The target was the ribosomal processing cysteine protease Prp from Leptotrichiaceae.

Target sequence: MINVLFKTSNSKILSFEIKGHANLSNLGTDIVCSAVSSTTLMTINGIIEILHLNPKYVIDEGYTLCDLSNTDVDKCQDFLKSYYVFIEELASEYPKNIKFKVMEV

Starting nanobody, numbered sequentially along the chain: AVQLQASGGGFVQPGGSLRLSCAASGFTSSIKFMGWFRQAPGKEREFVSAILLAIEWPYYADSVKGRFTISRDNSKNTVYLQMNSLRAEDTATYYCAAGNYTFKEFLRNSDYWGQGTQVTVSS

The two are predicted to dock like this:
Amino acid sequence: MINVLFKTSNSKILSFEIKGHANLSNLGTDIVCSAVSSTTLMTINGIIEILHLNPKYVIDEGYTLCDLSNTDVDKCQDFLKSYYVFIEELASEYPKNIKFKVMEV
Amino acid sequence: AVQLQASGGGFVQPGGSLRLSCAASGFTSSIKFMGWFRQAPGKEREFVSAILLAIEWPYYADSVKGRFTISRDNSKNTVYLQMNSLRAEDTATYYCAAGNYTFKEFLRNSDYWGQGTQVTVSS
């Protein structure tokens, strides 16, 4: 089970957090883990390498946090919203593997 | 329960503009999408536009892209549809809808519906 949490304020994404992973090697589970991991890394790397920003983030086994509140969050919104929409749609296709939550702060 | 009040319909010549409004009352924090569908006489209801409220992310049917713009008033749980460059084929009853789920589920079966507002585009 992968748990995804987005924190928002005034229709802007401030942070995201990914908890858990699929340990099973069946094809459906592997695809879901790969899609989440690849898009998460692509989003973080895009913010760092393309936007030249320095988000506060943690990447560990079964845990990813990216917090943009200490940087120019307005510059990140296109990357963050694209990521949000992708993960939300992925969660709708795999509701038993991904739980998707949004918290207004 | 959520009630939706649609307004702003009317008669306009081709190339003209109208702005539709949909106000939500009895609001719950679980509403994720608000948007618009339309139905012309003798045709099936079709999706027009929606907005994901949490991040104000717009969705458009291909037939209206570049002509219609959806937006929200952050302070009033109100969604607007600005319709520009109107054509005869845009003539329909427009329905505001709201849903608590994903965009795909909103397209299939919205939880809440407003009364329709008529848009007529004719010479």

All structures and binding effects were computed rather than measured, and may be mistaken.

## Trial 1: position 55

Mutating the binder's isoleucine 55 to arginine, in CDR2, sent computed binding down. Ile55 had rested against the target's Ile13, Lys81 and Tyr84, with a backbone hydrogen bond to Lys81. The variant could not be placed reliably, perhaps because a positive charge suited this largely nonpolar patch poorly. The starting nanobody remained the working design.

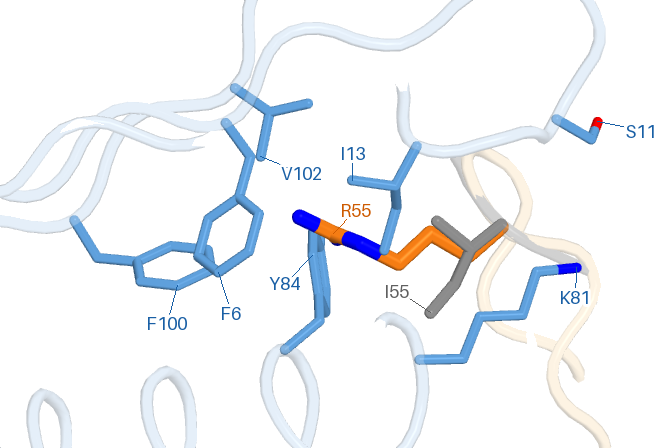
Isoleucine 55 (gray) to arginine (orange), overlaid on the earlier pose, with target residues including Ile13, Lys81 and Tyr84 in blue. These views use one predicted model apiece and draw its polar contacts as dashes; a bond that most other predictions lack is treated as absent in the text.

## Trial 2: positions 54 and 106

With alanine 54 to leucine in CDR2 and phenylalanine 106 to tryptophan in CDR3, computed binding went up, and both were kept. Ala54 had only grazed the target, whereas the longer leucine reached its nonpolar Val102 and made a backbone hydrogen bond to its Ser11. The binder's Trp57 and Phe103 also gained contacts. Position 106 made no lasting contact in either form, but neither mutation was tested alone.

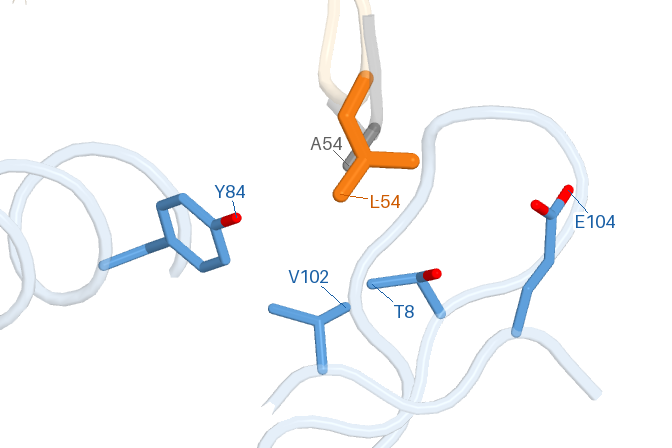
Alanine 54 to leucine, with target Thr8, Tyr84, Val102 and Glu104.

## Trial 3: positions 103 and 105

Phenylalanine 103 to asparagine and glutamate 105 to histidine, both in CDR3, drove computed binding sharply down. The Phe103 backbone had bonded to target Glu89, while Glu105 had brushed target Ser92. No dependable pose emerged; the aromatic ring may have supported the loop, though either mutation could have been responsible.

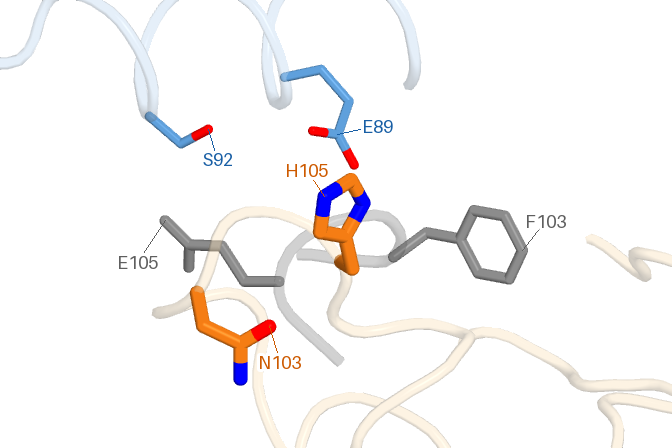
Phenylalanine 103 to asparagine and glutamate 105 to histidine, overlaid on the earlier pose near target Glu89 and Ser92.

## Trial 4: positions 104 and 105

Changing lysine 104 to arginine and glutamate 105 to arginine left computed binding about level. Arg104 lay against target Glu89, as the lysine had, adding a backbone hydrogen bond to it and a salt bridge to target Glu93. Arg105 made no stable contact. The added bonds brought no net benefit, and the pair was set aside.

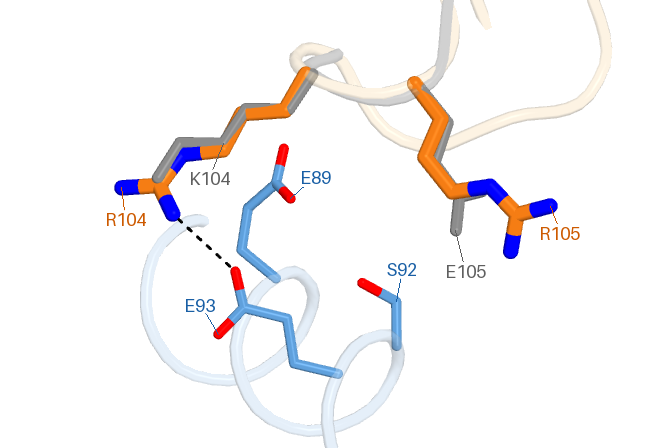
Lysine 104 and glutamate 105 to arginine, with target Glu89, Ser92 and Glu93.

## Trial 5: positions 52 and 102

After leucine 52 to valine in CDR2 and threonine 102 to alanine in CDR3, computed binding fell steeply. Leu52 had leaned on target Tyr84, and Thr102 had touched and hydrogen-bonded to target Glu89. The variant had no trustworthy pose, possibly owing to the missing hydroxyl, valine's shorter reach, or both.

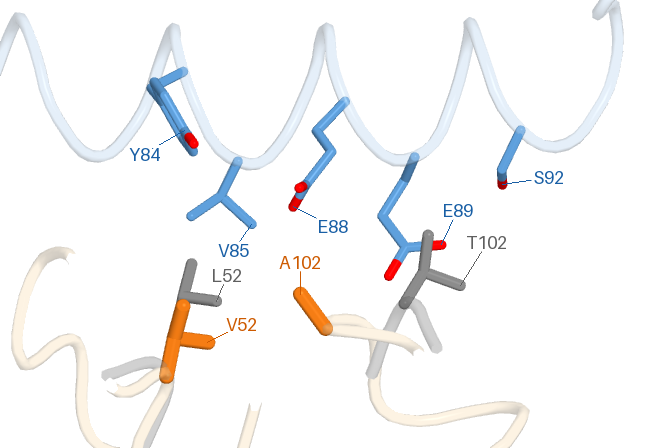
Leucine 52 to valine and threonine 102 to alanine, overlaid on the earlier pose near target Tyr84 and Glu89.

## Trial 6: position 57

Tryptophan 57 to glycine, in CDR2, took computed binding far down. The indole had covered Lys81, Ser82 and Val85 on a target helix, and without it the binder could not be positioned with confidence. Glycine probably left that surface bare and may have loosened the loop.

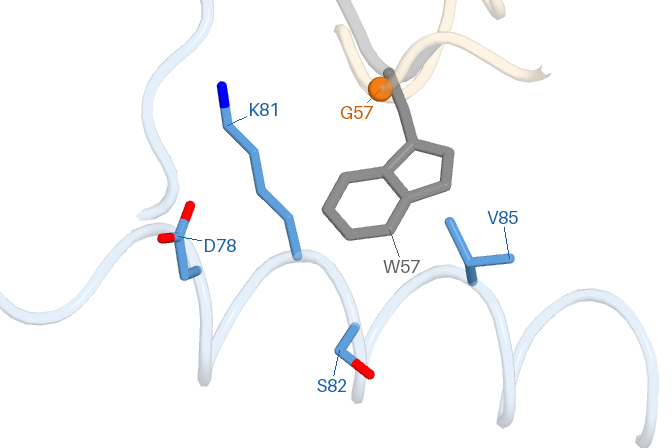
Tryptophan 57 to glycine, overlaid on the earlier pose near target Lys81, Ser82 and Val85.

## Trial 7: position 33

Phenylalanine 33 to valine, in CDR1, raised computed binding and entered the working design. Neither residue consistently touched the target, but Thr102 now met target Glu88 and Glu105 hydrogen-bonded to target Ser92. The smaller side chain may have acted indirectly, letting CDR3 settle against the helix.

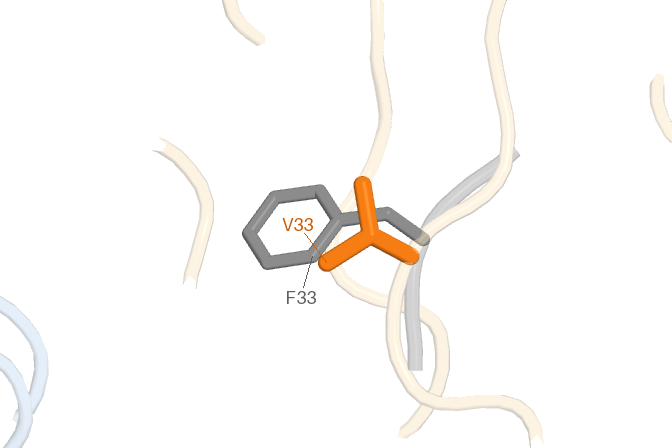
Phenylalanine 33 to valine, with no target residue near enough to draw.

## Trial 8: positions 57 and 106

Tryptophan 57 to valine, with tryptophan 106 back to phenylalanine, made little difference to computed binding, and neither was retained. Val57 held target Lys81 but not Ser82 or Val85, and Glu105 lost its hydrogen bond. New contacts may have compensated: Leu54 reached target Glu104, and framework Arg72 bonded to target Ser11.

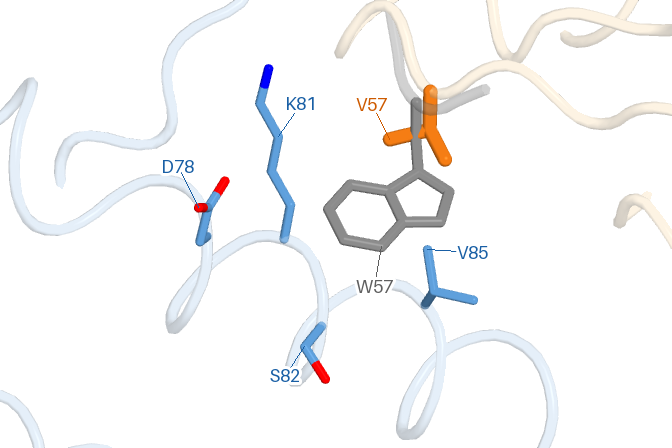
Tryptophan 57 to valine, with target Lys81, Ser82 and Val85.

## Trial 9: position 52

On mutation of leucine 52 to asparagine, computed binding held roughly steady, so leucine stayed. By now Leu52 only skimmed target Val85 and Glu88, and Asn52 was similarly peripheral, which may explain why a polar group was tolerated. Glu56 lost its hydrogen bond to target Ser11 without evident cost.

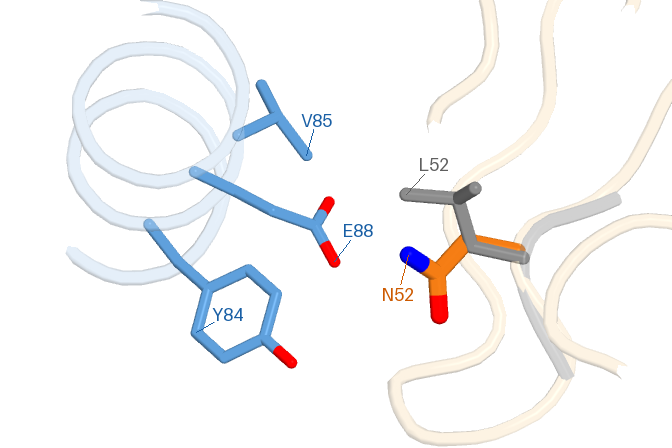
Leucine 52 to asparagine, with target Tyr84, Val85 and Glu88.

## Trial 10: positions 56 and 105

Glutamate 56 to histidine, in CDR2, and glutamate 105 to aspartate together lowered computed binding. Asp105 preserved the bond to target Ser92. His56 still touched target Ser11, but the hydrogen bonds to that serine from positions 56 and 54 both disappeared, a plausible though unisolated cause.

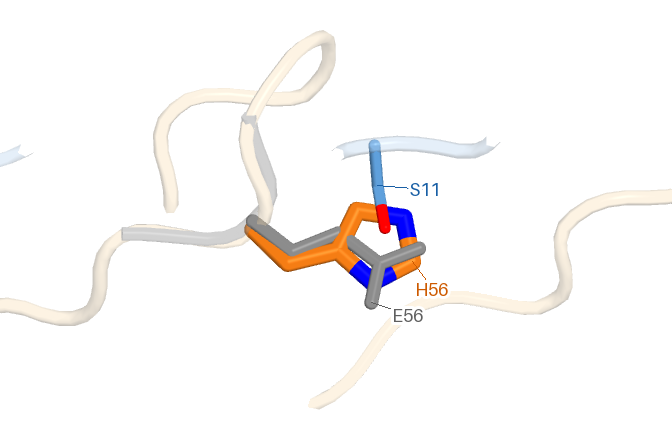
Glutamate 56 to histidine, beside target Ser11.

## Trial 11: positions 56 and 105

With glutamate 56 to aspartate and glutamate 105 to valine, computed binding was essentially unchanged, and the working design stood. The shorter carboxylate still bonded to target Ser11, although the Leu54 backbone no longer did. Nonpolar Val105 lost the bond to target Ser92, but Thr102 switched its hydrogen bond there from target Glu89, perhaps offsetting the loss.

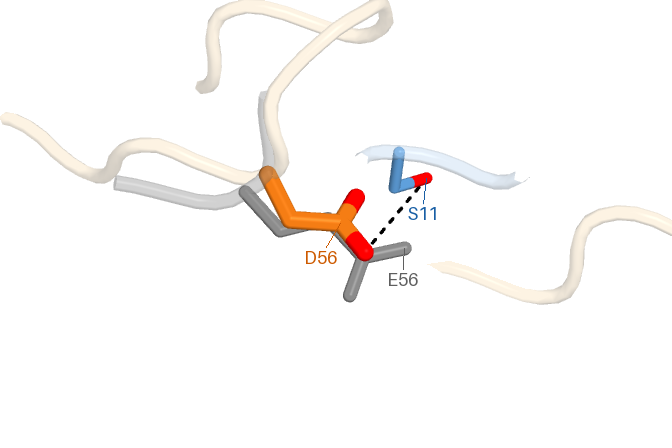
Glutamate 56 to aspartate, beside target Ser11.

## Trial 12: positions 57 and 103

Pairing tryptophan 57 to valine with phenylalanine 103 to tyrosine scarcely moved computed binding, and neither was adopted. Val57 again contacted only target Lys81. Tyr103 retained an aromatic ring and the backbone bond to target Glu89, consistent with a conservative exchange.

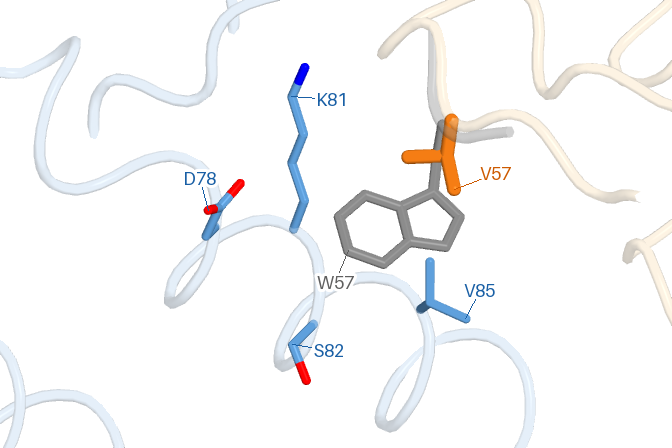
Tryptophan 57 to valine, near target Asp78, Lys81, Ser82 and Val85.

## Trial 13: positions 54 and 55

Leucine 54 to aspartate and isoleucine 55 to leucine caused a large drop in computed binding. Leu54 had lain against target Val102, and Ile55 against target Ile13, Lys81 and Tyr84; the variant yielded no reliable arrangement. A carboxylate near target Val102 and Glu104 was plausibly unfavorable, though altered branching at 55 could also have mattered.

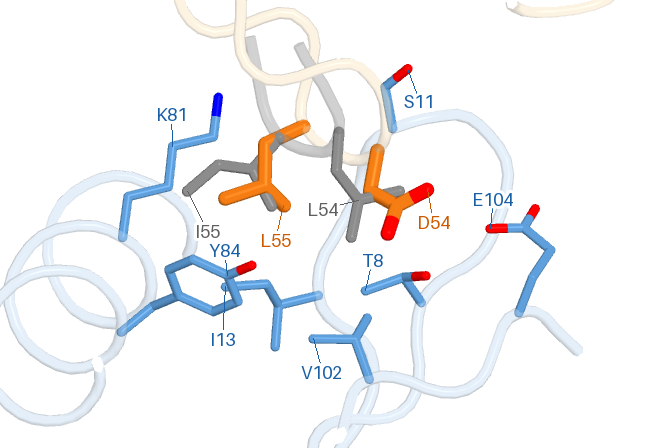
Leucine 54 to aspartate and isoleucine 55 to leucine, with target Ile13, Lys81, Tyr84 and Val102.

## Trial 14: position 104

Tested alone, lysine 104 to arginine left computed binding much as before, and lysine was retained. Both long, basic residues rested on target Glu89 and bonded to it through their backbone, suggesting that they were interchangeable here.

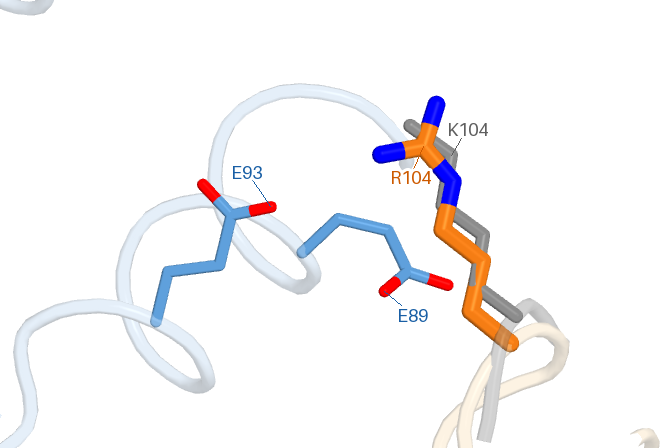
Lysine 104 to arginine, with target Glu89 and Glu93.

## Trial 15: positions 52 and 55

When leucine 52 to asparagine was combined with isoleucine 55 to arginine, computed binding went down sharply. The variant's placement was uncertain. Since Asn52 alone had been neutral and Arg55 alone harmful, the likelier cause was disruption of the contacts with target Ile13, Lys81 and Tyr84.

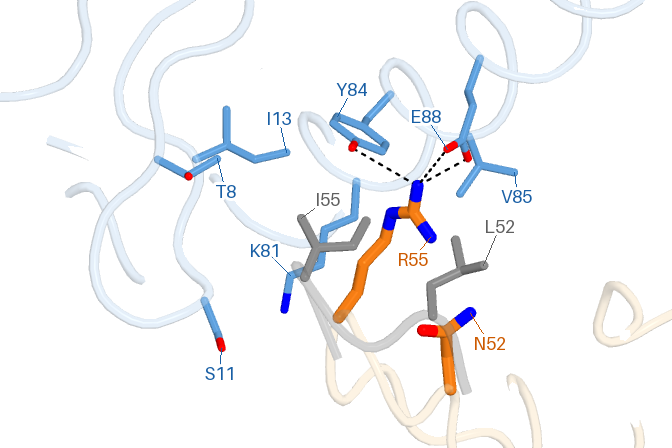
Leucine 52 to asparagine and isoleucine 55 to arginine, with target Ile13, Lys81, Tyr84 and Glu88.

## Trial 16: positions 31 and 57

Isoleucine 31 to leucine, in CDR1, together with tryptophan 57 to valine sent computed binding up, and both were carried forward. Position 31 had no persistent contact either way, and Val57 kept only target Lys81. Leu54 gained target Glu104 and Arg72 bonded to target Ser11, but both had done so in trial 8 without net benefit, so the contacts did not fully explain the rise.

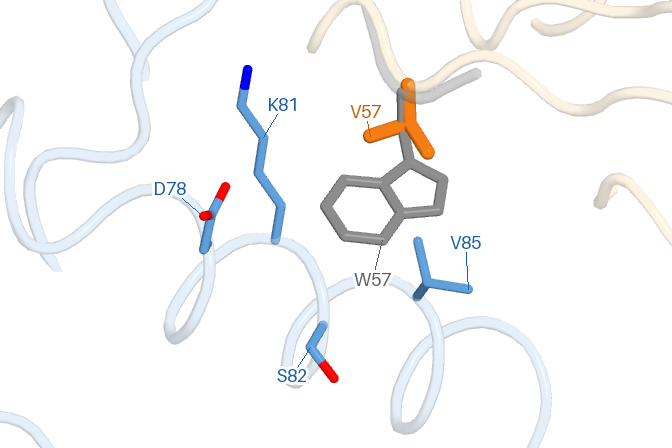
Tryptophan 57 to valine, beside target Lys81, Ser82 and Val85.

## Trial 17: positions 99 and 104

Following glycine 99 to threonine and lysine 104 to leucine, both in CDR3, computed binding went down. Position 99 formed no regular contact, and Leu104 preserved the contacts with target Glu89, while Leu54 lost target Glu104. Removing a positive charge beside an acidic surface or restricting the loop could each have contributed.

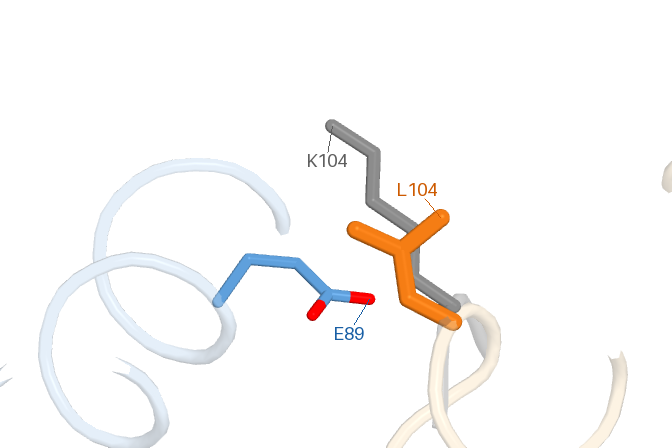
Lysine 104 to leucine, beside target Glu89.

## The resulting design and the target's preferences

The best design came from trial 16: AVQLQASGGGFVQPGGSLRLSCAASGFTSSLKVMGWFRQAPGKEREFVSAILLLIEVPYYADSVKGRFTISRDNSKNTVYLQMNSLRAEDTATYYCAAGNYTFKEWLRNSDYWGQGTQVTVSS

It carried Leu31, Val33, Leu54, Val57 and Trp106. Its computed binding was far above that of the start, and its interface was predicted with moderate confidence.

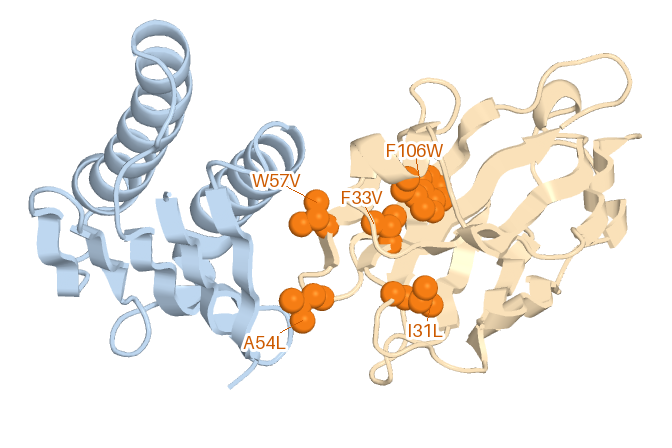
The final complex, with the target pale blue, the binder pale orange and the mutated side chains as orange spheres.

The predictions favored an interface carried by CDR2 and CDR3, supported by framework Arg72 at target Ser11 and a salt bridge from Lys76 to target Glu104. In CDR2 they favored nonpolar Leu54 and Ile55 against target Val102, Lys81 and Tyr84, an acidic residue at 56 for target Ser11, and valine or tryptophan at 57 over target Lys81. In CDR3 they favored threonine at 102, an aromatic residue at 103 and a basic one at 104, all gathered on target Glu89. Away from direct contact, valine was preferred to phenylalanine at 33.

The clearest choices to avoid were arginine at 55 and glycine at 57. On the weaker evidence of paired mutations, the predictions also disfavored aspartate at 54, histidine at 56, and removal of the hydroxyl at 102, the ring at 103 or the charge at 104.